# Mutating a minibinder against a DUF4157 domain-containing protein

The target is a DUF4157 domain-containing protein from Fulvivirgaceae, possibly a single domain of it.

Target sequence: MIPFQIATNKKLFGQYDGFSFFVFIFYWKGCKQKDEIINHELIHFYQQLEMLFIFHWLLYLLFYGIARLKGKDHMTAYYTIPFEKEAYAFEKDMQYTMHRKFFAWLRFV

Starting binder, 77 residues: DSSMSPEEMIEYAEELLEEVKENAQNDSDEDMIEMLEGMLEVAEEMKKNGEDEGMIRTILIIIIGAMLVVLYAMRNR

The site is largely hydrophobic. The target's strands contribute F4, I6, T8, F19, F21, F24 and F26, and its loops add N9, K10, L12, F13, F22 and V23. The starting binder meets this surface with helices 2 and 3.

All structures here are computed, and each outcome reflects a predicted interface score rather than a measured affinity. Every variant is built on, and compared with, the running best. Mutated positions always belong to the binder.

## D27Y and V42A

Both positions lie in helix 2. D27 forms a salt bridge with target K10, and V42 rests against target F4, I6 and F24. The variant is predicted to bind worse and is dropped. The model cannot place it reliably. Tyrosine removes a complementary charge and alanine probably leaves a hydrophobic gap, so either could be responsible.

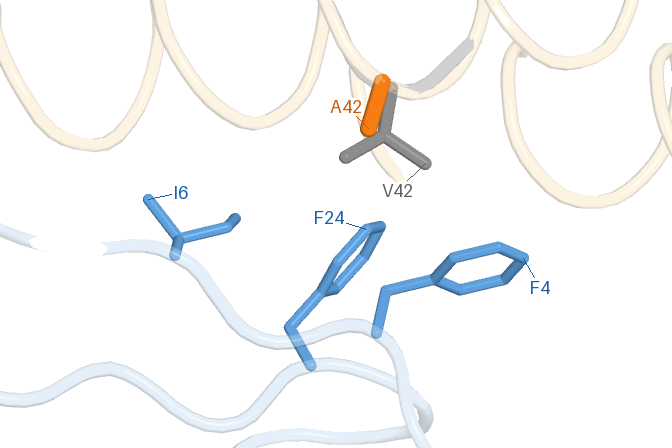
V42A overlaid on the earlier design's pose, with the old side chain gray, the new one orange, and target F4, I6 and F24 blue. The close-ups each come from a single predicted structure, whose polar contacts are dashed; some don't hold up in repeat predictions, and the text doesn't count them.

## M32F and E51A

Neither M32 in helix 2 nor E51 in a loop touches the target consistently. The score is essentially unchanged, and the starting design stays. F32 reaches target F13 and A51 makes no lasting contact, while binder D31 stops packing against target K10. The gained and lost contacts may cancel.

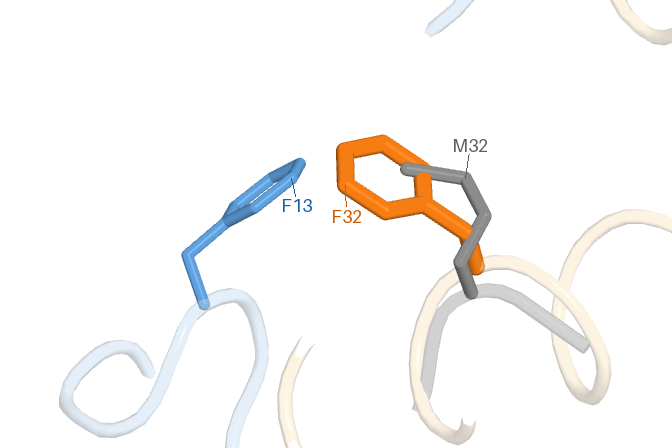
M32F with target F13.

## S28E, M32F and I59V

S28 and M32 in helix 2 have no stable contacts, while I59 in helix 3 lies against target V23. The combination is a predicted gain and becomes the running best. F32 again meets target F13, E28 stays clear, and V59 only grazes target F22, V23 and F24. Aromatic packing may contribute, but M32F brought no net gain alongside E51A and cannot take the credit alone.

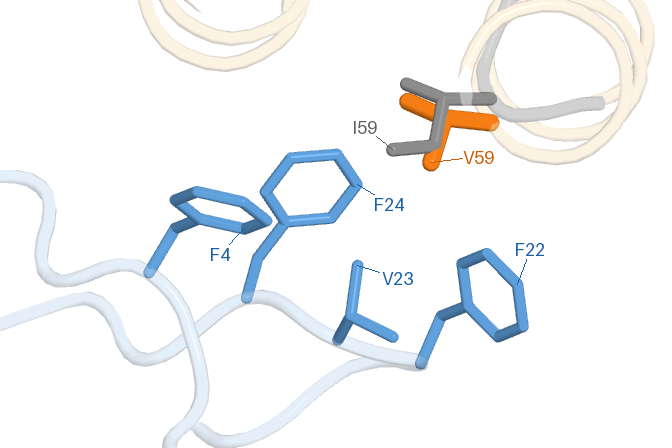
I59V with target F4, F22, V23 and F24.

## E11A, E45R and V69T

These positions, in helices 1, 2 and 3 respectively, make no persistent contact with the target. The variant is superior by the score, so all three mutations are carried forward. The new residues do not engage the target either, leaving the gain unexplained by contacts.

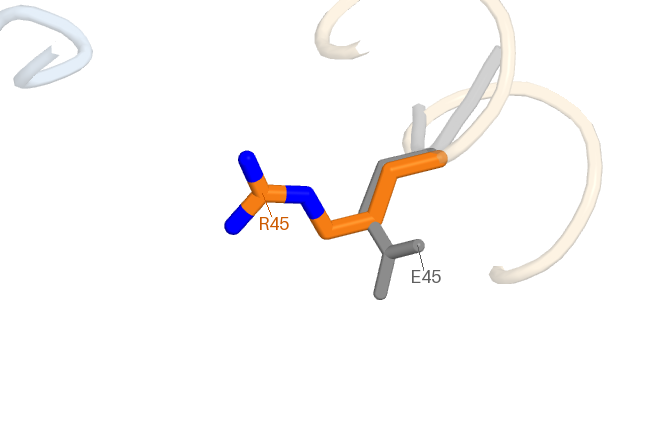
E45R, with no target residue near enough to draw.

## D27P, F32L and M39Y

In helix 2, D27 now only brushes target K10, F32 contacts target F13, and M39 nestles among target F21, F24 and F26. A large predicted loss follows, and the variant is discarded. It has no dependable pose. Proline may disturb the helix, leucine gives up an aromatic contact, and tyrosine may be too rigid and polar for the space methionine fills.

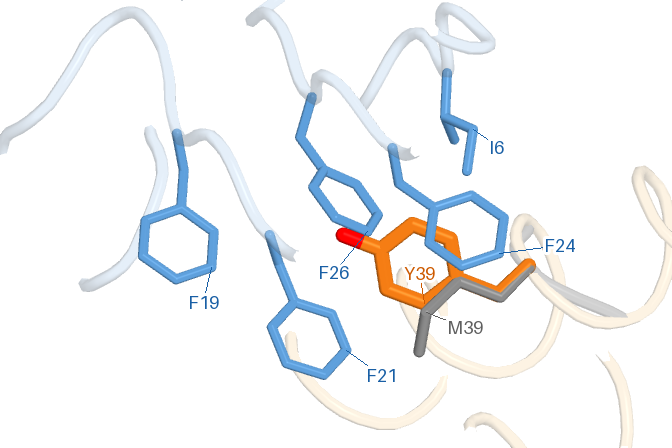
M39Y overlaid on the earlier design's pose, with target I6, F19, F21, F24 and F26.

## E34D

E34 in helix 2 lies along target T8 and N9, hydrogen bonding to both the backbone and side chain of N9. With aspartate, the design is far less likely to bind, by the model, so glutamate stays. No convincing complex emerges. Because the charge is preserved, reach is the likely problem: a side chain one methylene shorter may miss N9. Aspartate also favors helices less.

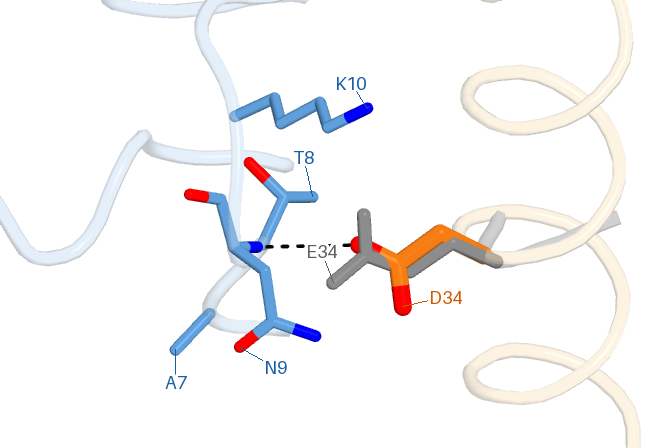
E34D with target A7, T8, N9 and K10.

## A66S

A66 in helix 3 has no steady partner on the target. Serine is expected to help and joins the running best. It lightly touches target F21, while binder V59 settles against target F24 and binder I62 leaves F21. This suggests a small, favorable shift of helix 3 rather than a strong new interaction from the hydroxyl.

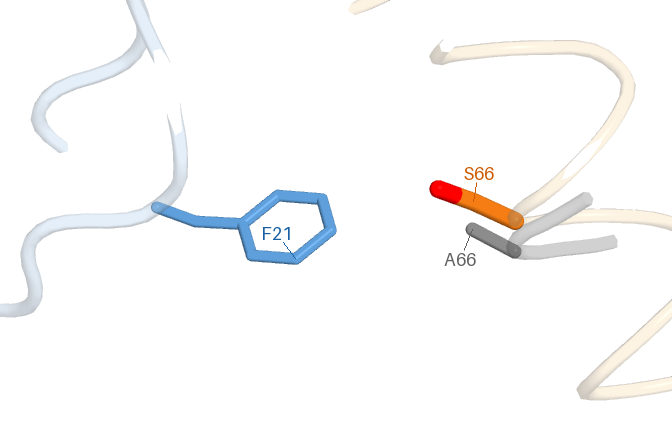
A66S with target F21.

## D31I, E34H and G38Y

All three sit in helix 2. D31 now forms a salt bridge with target K10, packs against target F13 and hydrogen bonds to its backbone. E34 holds target T8 and N9, and G38 just reaches target I6. The variant is predicted to bind much worse and is not kept. Its placement is uncertain. Losing both carboxylates probably dismantles the polar contacts, and tyrosine may not fit where glycine sat.

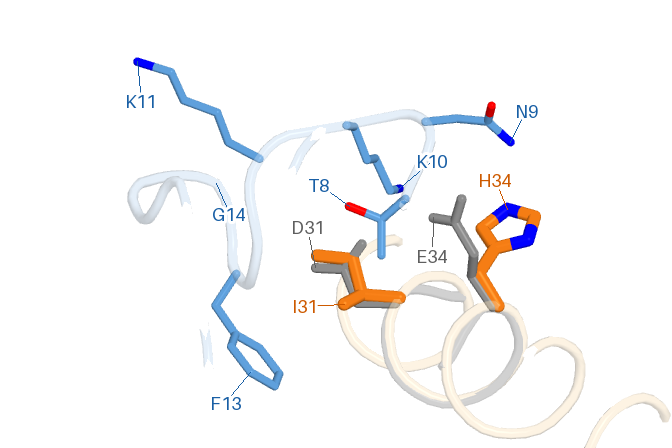
E34H and D31I overlaid on the earlier design's pose, with target T8, N9, K10, K11, F13 and G14.

## D31E

This mutation lengthens the helix 2 aspartate that engages target K10 and F13. It is inferior by the score, and D31 is retained. Glutamate keeps the hydrogen bond to the F13 backbone but loses the salt bridge and the packing. Binder V59 also leaves target F24, while binder I62 returns to target F21. The shorter acid appears better placed to serve K10 and F13 at once.

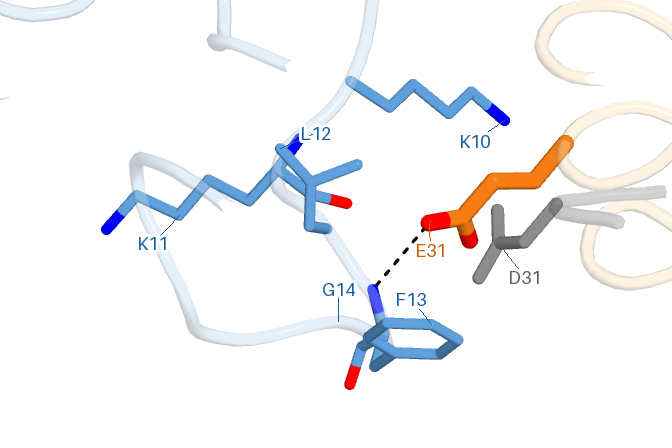
D31E with target K10, K11, L12, F13 and G14.

## E14Q and M46L

E14 in helix 1 has no regular target contact, whereas M46 in helix 2 leans on target F4. Together the mutations give a predicted gain, and both are adopted. L46 still meets F4, and Q14 remains unengaged. Leucine may cover the ring with less flexibility to lose, although its effect cannot be separated from that of E14Q.

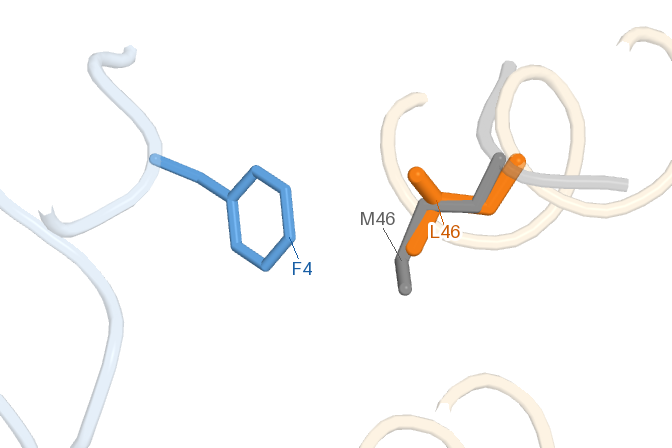
M46L with target F4.

## D27P and D31R

In helix 2, D27 skims target K10, and D31 pairs with that lysine while contacting target F13. This pair of mutations is expected to hurt greatly and is rejected. No reliable binding arrangement is found. Arginine would put positive charge beside K10, and proline, lacking a backbone NH, may distort the helix.

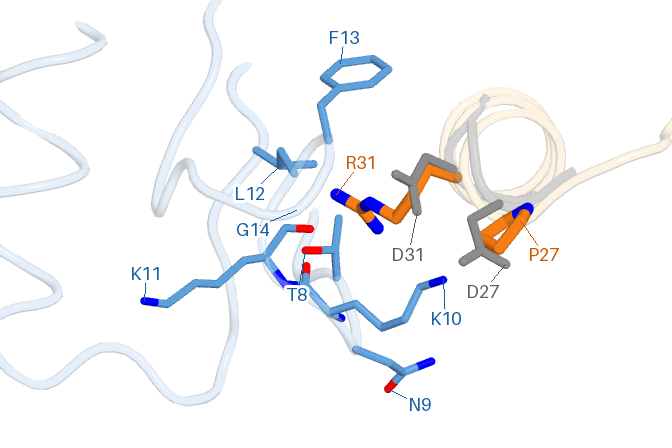
D31R and D27P overlaid on the earlier design's pose, with target T8, N9, K10, K11, L12, F13 and G14.

## V59A and S66A

Both helix 3 residues make only light contact, V59 with target F4 and F24, and S66 with target F21. The variant is far inferior by the score, so the running best stands. The model no longer settles on a pose. Earlier designs docked with A66, which casts suspicion on the loss of bulk at 59, though V59A is not tested alone.

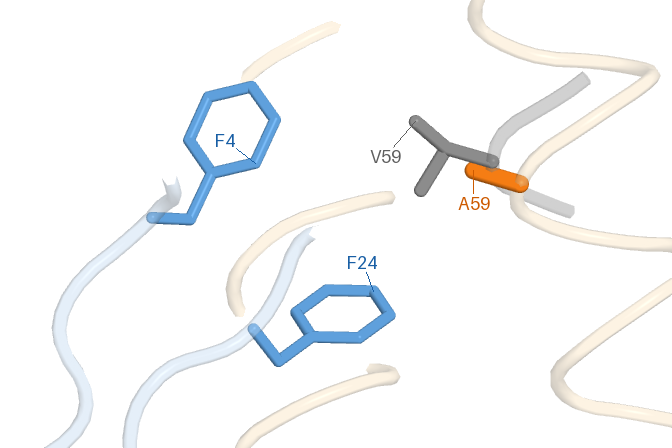
V59A with target F4 and F24.

## F32L, L46F and S66T

In helix 2, F32 contacts target F13 and L46 contacts target F4, while S66 in helix 3 grazes target F21. The result is a large predicted loss, and none of the mutations is kept. Without a trustworthy pose, the cause is open. Leucine may cover F13 less well, or the larger residues at 46 and 66 may crowd the interface.

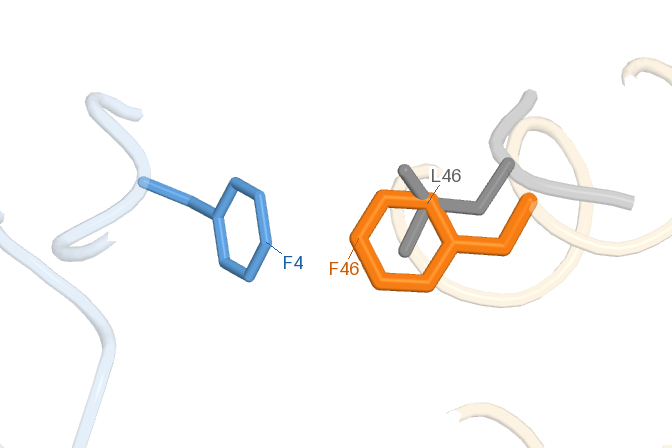
L46F with target F4.

## S3H, E15S and E18K

S3 in the N-terminal loop and E15 and E18 in helix 1 have no sustained target contacts. The variant is more likely to bind, by the model, and becomes the running best. The new residues also stay off the target, but helix 2 adjusts. Binder E28 meets target F13, and binder D31 and E34 pack against target L12 in place of binder M35. The effect seems indirect, and no single mutation can be credited.

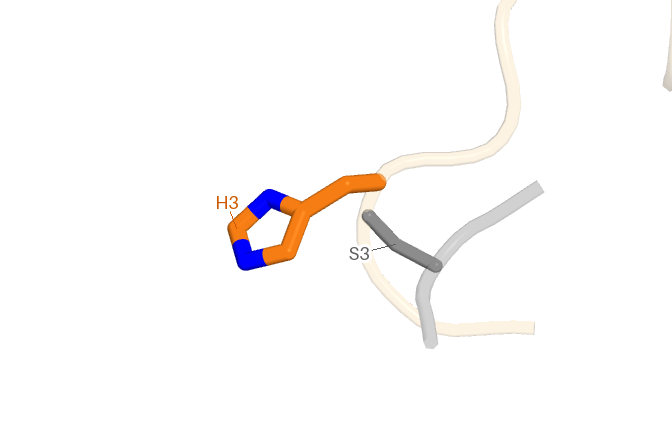
S3H, with no target residue near enough to draw.

## E34A, M39Q and V59M

In helix 2, E34 contacts target T8, N9 and L12 and bonds to the N9 backbone, while M39 sits among target F21, F24 and F26. V59 in helix 3 touches target F24. The variant is predicted to bind far worse and is set aside. It cannot be docked with confidence. Alanine removes the hydrogen bond, glutamine brings a polar amide among aromatic rings, and methionine may be too long at 59.

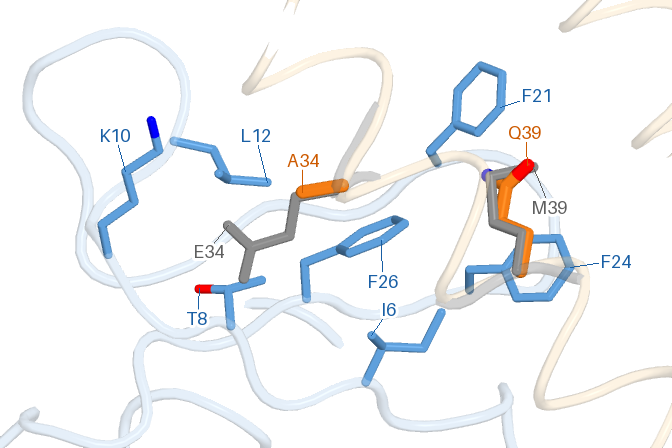
M39Q and E34A overlaid on the earlier design's pose, with target I6, T8, K10, L12, F21, F24 and F26.

## E53P

E53 in helix 3 makes no consistent target contact. The prediction is about the same with proline, and the mutation is not adopted. P53 is also clear of the target. It lies near the start of the helix, where proline is often tolerated.

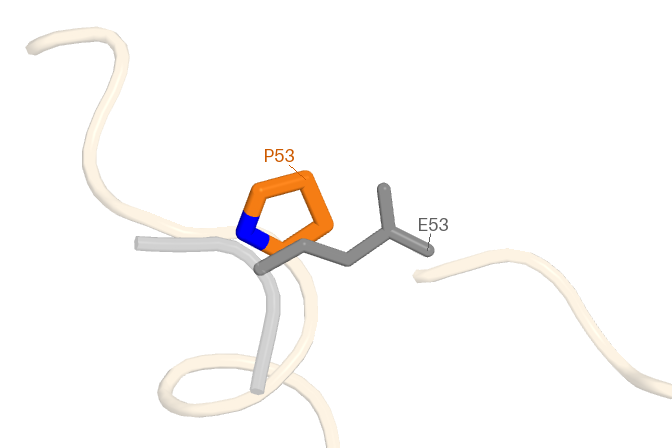
E53P, with no target residue near enough to draw.

## The final design

The overall best carries S3H, E11A, E14Q, E15S, E18K, S28E, M32F, E45R, M46L, I59V, A66S and V69T. It is predicted to bind far better than the start, with a confidently modelled interface.

Final sequence: DSHMSPEEMIAYAQSLLKEVKENAQNDEDEDFIEMLEGMLEVAERLKKNGEDEGMIRTVLIIIIGSMLTVLYAMRNR

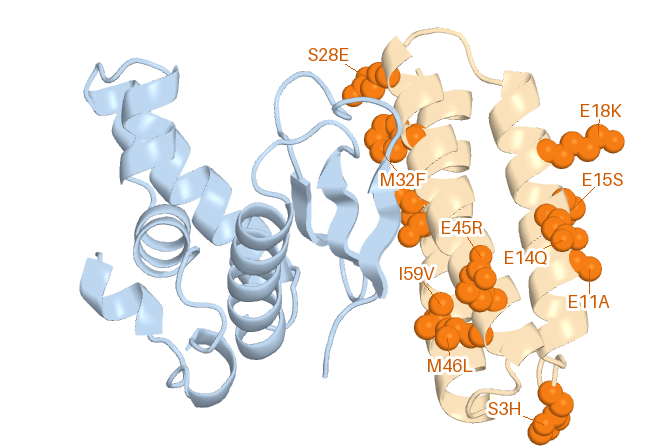
The final complex, with the target pale blue, the binder pale orange, and side chains that differ from the start as orange spheres.

## What the target wants from a binder

The predictions favor a helix 2 that pairs precisely sized acids with a hydrophobic face. Position 31 suits aspartate, which engages target K10 and the F13 backbone, and position 34 suits glutamate, which reaches target N9. Swapping either acid for the other is a predicted loss.

On the hydrophobic face, binder F32 covers target F13, and flexible M35 and M39 fit against the aromatic patch around target F21 and F26. Binder V42 and L46 meet the region around target F4. Helix 3 adds aliphatic V59 and I63 against target F24 and I62 against target F22, with a small serine favored at 66.

The predictions discourage proline at 27, loss of the acid at 31 or 34, polar residues at 39, alanine at 42 or 59, and large rings at 38 or 46, although these warnings come from combined mutations. Several predicted gains accompany the removal of glutamates outside the interface, but contacts do not explain why.